A nanobody against AlpA, one candidate at a time

How can a binder cover a surface where oily side chains lie among charged ones, without stranding polar groups away from water? This is the problem posed by a largely helical site on prophage CP4-57 regulatory protein AlpA, from Hyphomicrobiales. Nothing here is measured in a laboratory: both the structures and the verdicts are computed predictions.

Target: MTKTTTRPQDSLIENPIFLTRQDLRDLGIRVSASTLIRWQNAGRFPKAVRLGGCSLAWPRDEVMQWCEDRIEEAQHFKYADF

Starting nanobody: QVQLQESGGGLVAAGGSLRLSCAASGNTSSVKVMGWYRQAPGKERELVASISTLGRTKYADSVKGRFTISRDNAKNTVYLAMASLKPEDTAVYYCAAAALRIDDDSGGKPIITTYWGQGTQVTVSS

Predicted complex (target, then binder):
Amino acid sequence: MTKTTTRPQDSLIENPIFLTRQDLRDLGIRVSASTLIRWQNAGRFPKAVRLGGCSLAWPRDEVMQWCEDRIEEAQHFKYADF
Amino acid sequence: QVQLQESGGGLVAAGGSLRLSCAASGNTSSVKVMGWYRQAPGKERELVASISTLGRTKYADSVKGRFTISRDNAKNTVYLAMASLKPEDTAVYYCAAAALRIDDDSGGKPIITTYWGQGTQVTVSS
Repeated sequence: MTKTTTRPQDSLIENPIFLTRQDLRDLGIRVSASTLIRWQNAGRFPKAVRLGGCSLAWPRDEVMQWCEDRIEEAQHFKYADF
Repeated sequence: QVQLQESGGGLVAAGGSLRLSCAASGNTSSVKVMGWYRQAPGKERELVASISTLGRTKYADSVKGRFTISRDNAKNTVYLAMASLKPEDTAVYYCAAAALRIDDDSGGKPIITTYWGQGTQVTVSS
């Protein structure tokens, strides 16, 4: 059953705030599940939450901020010389 | 592949305004930041303004308070509203998009690809 749900608070403009693993791949994060787990355990990627008892999902804003941080690091530091 | 199409450049008197547009097409889901750079003759290309998918903006100090970057996600289009233009703003303005990809083949290292538009001339006359 599909939910066309708005969050009860002031989220009239918000889209769903969680991403599936397929969403991560579509966004360019195409690593294996074991790599995601390793990154999360090392504090190097946002932690998933479990939705509906079965499905893992990642907070969208945290994932997008993580991506922006990676881009800024690449542009900000001397990484271009490596 | 991401393609960027710029429009809106031209000649304007000092104190005037222009709005640049940049439409992105192709595989845009990997793009995380879009922005505008400019290059005046004999100078290095410099960041003017950028906007992330979350709406976070950054501006060069020389344009703060005069330029506004905005994004229309439905059209995959970024705008640069330029007000209070000065002769020193004269340059070719380039749209840029930064895409991020990571896979196991890269050893978990982010690969950043920057796509560039063709550039549009902005000339501010005194």

Residues are numbered sequentially along each chain, not by an antibody scheme. All mutations are in the binder. Each candidate is built from and compared with the reference, the best design so far, initially the starting nanobody.

1. Q: What do L54Y in CDR2 and P110K and I112L in CDR3 do together? A: They are predicted to weaken binding greatly. In the reference, Leu54 lies against target Asp61, Met64 and Gln65, Pro110 against Arg70, and Ile112 against Ile71. The candidate has no reliable placement, so no single mutation can be blamed.

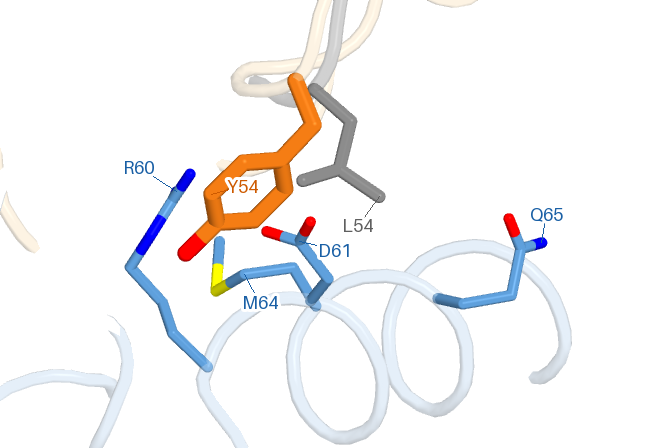
L54Y overlaid on the reference pose by target Asp61, Met64 and Gln65, with the old side chain gray, the new one orange and target residues blue. The close-ups each come from a single predicted structure, whose polar contacts are dashed; the text counts only contacts that most of the models share.

2. Q: How does V33Y in CDR1 fare? A: Predicted binding weakens. Val33 touches target Ile71, and tyrosine adds Glu68. However, binder Lys58 loses its salt bridge to Glu72, Ala98 leaves Ile71, and Leu100 leaves Arg70. The large ring probably displaces its neighbors.

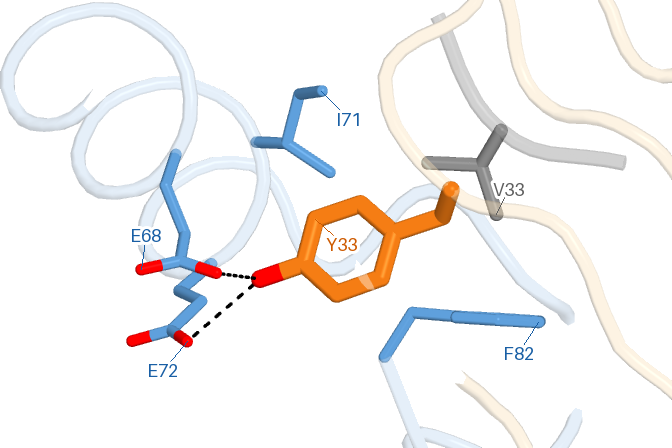
V33Y near target Glu68, Ile71 and Glu72.

3. Q: What follows from L100R in CDR3? A: A large loss of binding is predicted. Leu100 nestles against target Cys67, Arg70 and Ile71, whereas the arginine candidate cannot be placed with confidence. A positive charge plausibly suits neither this oily patch nor the neighboring target arginine.

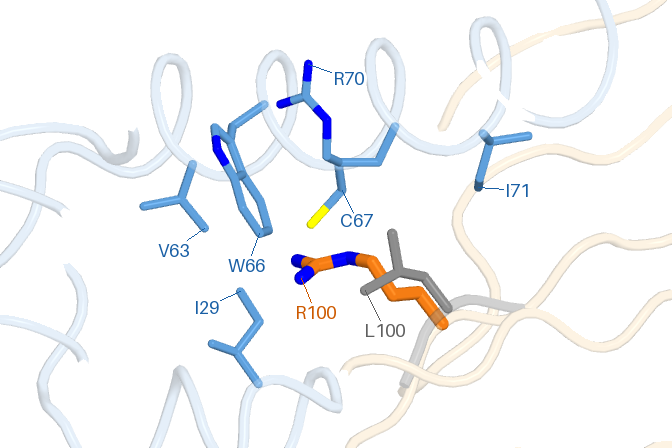
L100R overlaid on the reference pose by target Cys67, Arg70 and Ile71.

4. Q: What about S30G in CDR1 with L100S? A: The pair is predicted to weaken binding sharply. Binder Ser30 only grazes target Asp26 and Leu27, while Leu100 covers part of a helix. No dependable pose emerges. Losing leucine's nonpolar bulk is the likelier cause, though the effects are not separated.

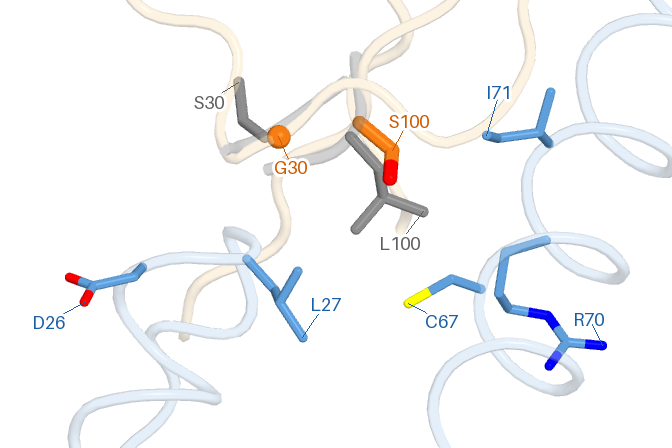
L100S and S30G with target Asp26, Leu27, Cys67, Arg70 and Ile71.

5. Q: What does R56G in CDR2 do? A: Predicted binding is essentially unchanged, and the reference stays. Arg56 hydrogen bonds to target Gln65, while glycine makes no lasting contact. That bond seems dispensable here, perhaps because water can replace it.

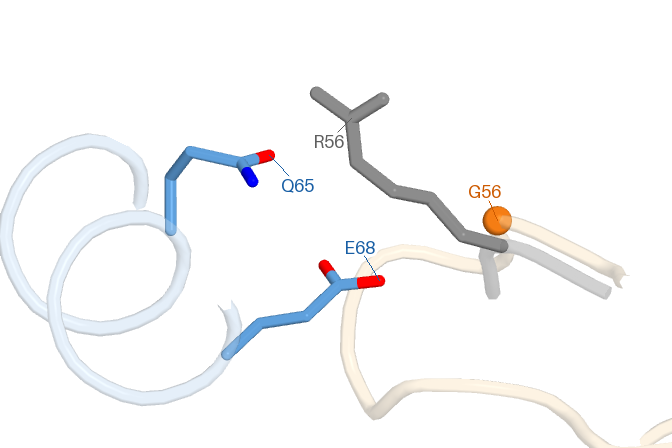
R56G beside target Gln65 and Glu68.

6. Q: How do S30G, L100K and P110V combine? A: They are predicted to weaken binding severely. They alter a faint contact with target Asp26 and Leu27, the cover over Cys67 and Ile71, and contacts with Arg70. The resulting pose is uncertain. Lysine may share arginine's difficulty at binder position 100, but it is not tested alone.

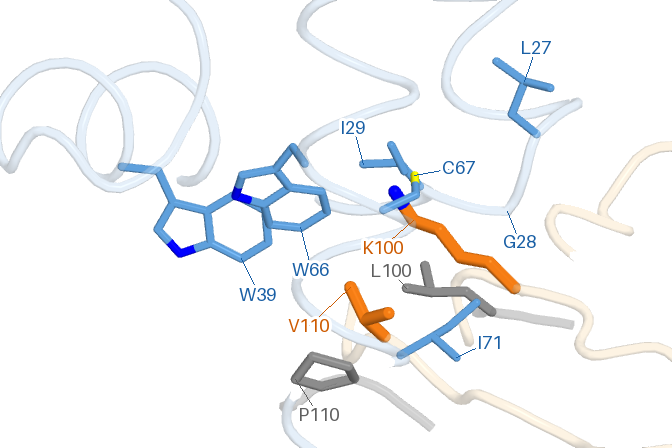
L100K and P110V overlaid on the reference pose near target Trp66, Cys67 and Ile71.

7. Q: What comes of I51L in CDR2 with A98H in CDR3? A: The pair is predicted to strengthen binding, and this candidate becomes the reference. Neither residue at position 51 steadily touches the target. His98 meets target Ile71 as alanine does, while binder Asp104 loses a hydrogen bond to Ser32. Histidine may offer more surface, but the contacts do not explain the gain.

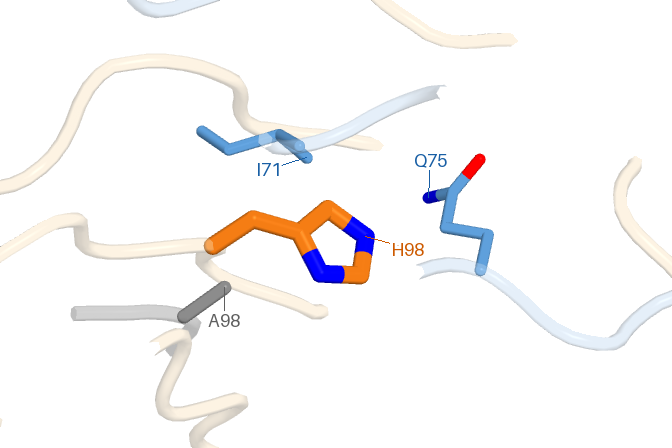
A98H beside target Ile71 and Gln75.

8. Q: What happens with L100I, D103E and D104E, all in CDR3? A: Together they are predicted to weaken binding. Leu100 now touches target Trp66, Cys67, Arg70 and Ile71, but isoleucine keeps only Cys67 and Arg70. Glu103 adds a salt bridge to target Arg30. Glu104 gains hydrogen bonds to the Arg30 backbone and Ser32 but drops the one to Thr35. The new polar contacts may not repay the lost nonpolar fit.

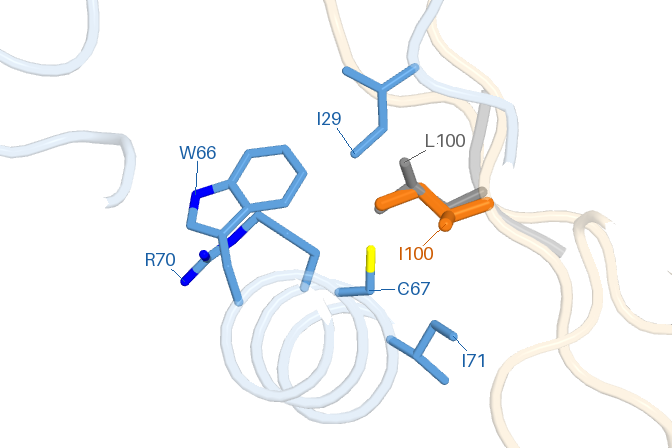
L100I among target Trp66, Cys67, Arg70 and Ile71.

9. Q: Where does S52Y in CDR2 with H98A lead? A: Binding is predicted to stay about level, so neither mutation is kept. Tyr52 still touches target Glu68 but trades serine's hydrogen bond there for bonds to Glu72 and Gln75. The binder's Thr53 backbone picks up Glu68, while Ala98 only brushes Ile71. A gain and a loss may cancel, or both may be negligible.

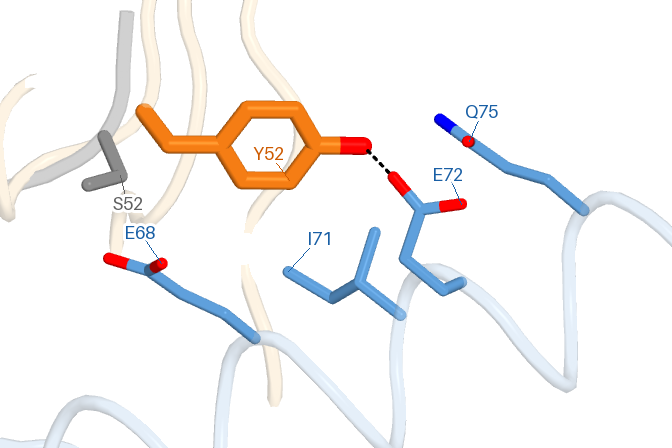
S52Y with target Glu68, Glu72 and Gln75.

10. Q: What does L100R do in the present reference? A: Again it is predicted to weaken binding greatly. Leucine's fit against target Trp66, Cys67, Arg70 and Ile71 gives way to an unresolved pose. The repeat suggests that the mismatch belongs to the patch itself.

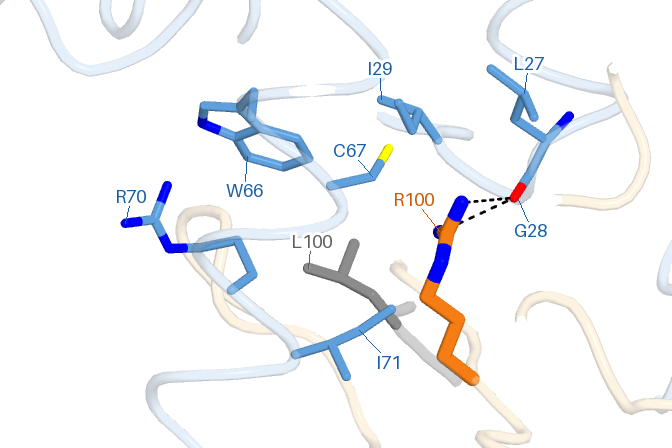
L100R near target Trp66, Cys67, Arg70 and Ile71.

11. Q: How does K32M in CDR1 fare with H98A? A: Weaker binding is predicted. Lys32 lies along target Met64, Cys67 and Ile71 and hydrogen bonds to the Leu27 backbone. Methionine touches all of these but cannot donate that bond, and Ala98 still meets Ile71. The pose shifts: binder Ser30 gains Leu27, Leu54 leaves Asp61, and Leu100 leaves Arg70 and Ile71. The missing bond may matter, although H98A could contribute.

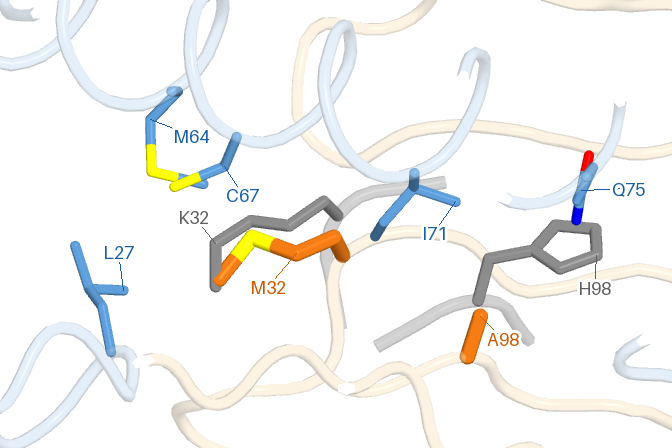
K32M and H98A with target Leu27, Met64, Cys67 and Ile71.

12. Q: What is the effect of L100G? A: Predicted binding falls steeply. Glycine has no side chain to cover target Trp66, Cys67, Arg70 and Ile71, and no credible pose remains. Since no charge is introduced, leucine's filling of this space probably matters in itself.

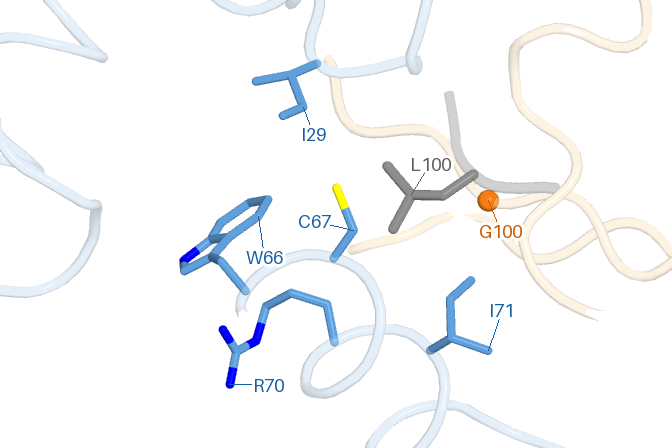
L100G by target Trp66, Cys67, Arg70 and Ile71.

13. Q: And R56L? A: It is predicted to weaken binding greatly. In this reference, Arg56 adds a salt bridge with target Glu68 to its Gln65 hydrogen bond. Leucine can make neither, and its placement is uncertain. Given that glycine is tolerated in the starting design, either the salt bridge now matters or an oily branch suits this polar spot worse than an empty space.

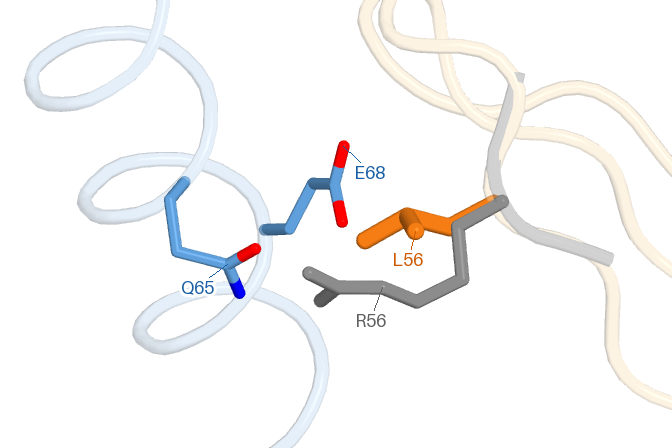
R56L overlaid on the reference pose by target Gln65 and Glu68.

14. Q: What do L54Y, R56S and L100Y yield? A: The prediction is much weaker binding. Tyrosines replace the leucines facing target Met64 and Cys67, and serine replaces the arginine that reaches Gln65 and Glu68. Crowding and a lost charge pair are both plausible, but without a trustworthy pose they cannot be distinguished.

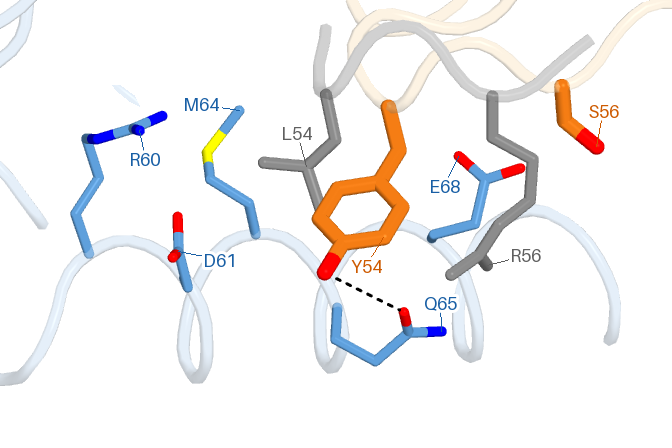
L54Y and R56S near target Asp61, Met64, Gln65 and Glu68.

15. Q: What does K32H do? A: It is predicted to strengthen binding and enters the reference. Histidine keeps the hydrogen bond to the target Leu27 backbone and the contacts with Met64, Cys67 and Ile71, and also rests against Leu27. Binder Ser29 and Ser30 settle onto Asp26 and Leu27, and Asp104 regains its Ser32 bond, although Leu54 leaves Asp61 and Leu100 leaves Arg70 and Ile71. A ring that donates a bond with little charge may suit this oily setting better than lysine.

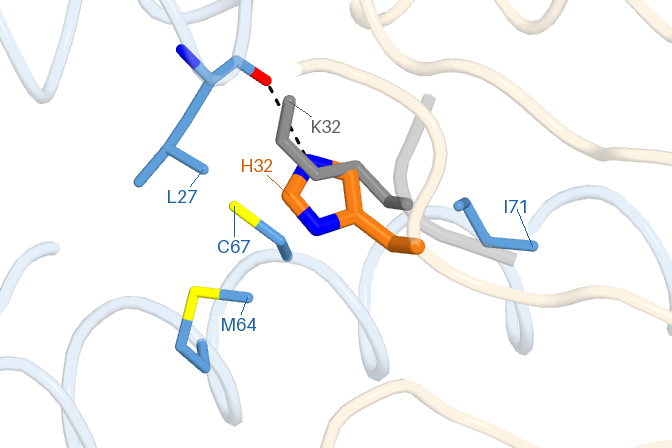
K32H among target Leu27, Met64, Cys67 and Ile71.

16. Q: What results from V33I and G35R in CDR1 with S52F? A: Stronger binding is predicted, and all are kept. Ile33 retains valine's contact with target Ile71. Arg35 hydrogen bonds to Gln75, where glycine makes no steady contact. Phe52 gives up serine's bond to Glu68 and lies against Glu68 and Glu72. The binder's Thr53 backbone bonds to Glu68, Leu54 regains Asp61, and Leu100 regains Ile71. Broader coverage of the helix may explain the gain, but no mutation earns it alone.

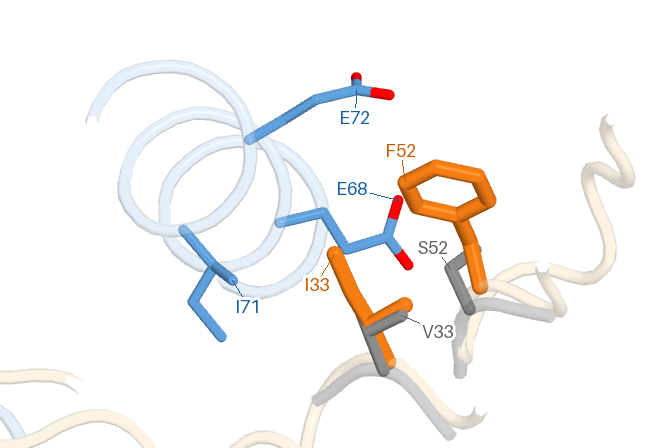
S52F and V33I with target Glu68, Ile71 and Glu72.

The best design carries K32H, V33I, G35R, I51L, S52F and A98H. It has a confidently modelled interface and is predicted to bind far more strongly than the start.

Final nanobody: QVQLQESGGGLVAAGGSLRLSCAASGNTSSVHIMRWYRQAPGKERELVASLFTLGRTKYADSVKGRFTISRDNAKNTVYLAMASLKPEDTAVYYCAAHALRIDDDSGGKPIITTYWGQGTQVTVSS

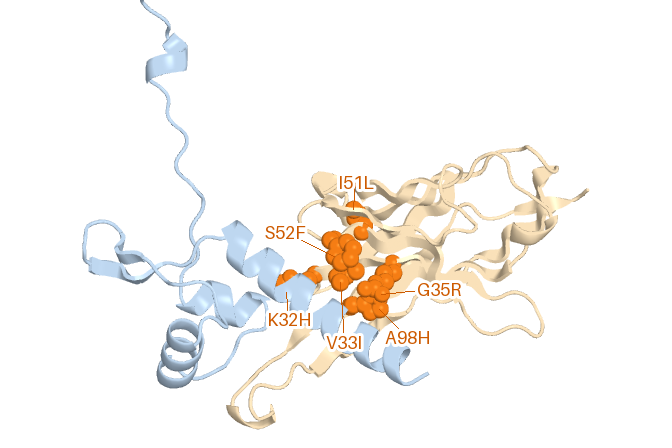
The final complex, with the target pale blue, the binder pale orange and side chains that differ from the start as orange spheres.

What does this target want? The predictions favor close nonpolar cover of its Met64, Cys67 and Ile71. Binder Leu100 has the clearest support, and His32 combines such cover with a hydrogen bond to the target Leu27 backbone. Valine or isoleucine suits binder position 33, with Leu54 and Ile112 extending the cover.

Around this patch, the favored design meets target Glu72 with Arg56, Lys58 and the Phe52 ring, Gln75 with Arg35 and His98, and Glu68 with CDR2 backbone bonds. Binder Ile102 touches target Trp39 and Trp66 and pairs with the backbone of Gly28 and Arg30, while Asp104 bonds to Ser32 and Thr35. These roles are modelled but mostly not tested singly.

The predictions argue against arginine or glycine at binder position 100, tyrosine at 33 and leucine at 56. Every candidate that replaces Leu100 has weaker predicted binding, even when it adds polar contacts elsewhere.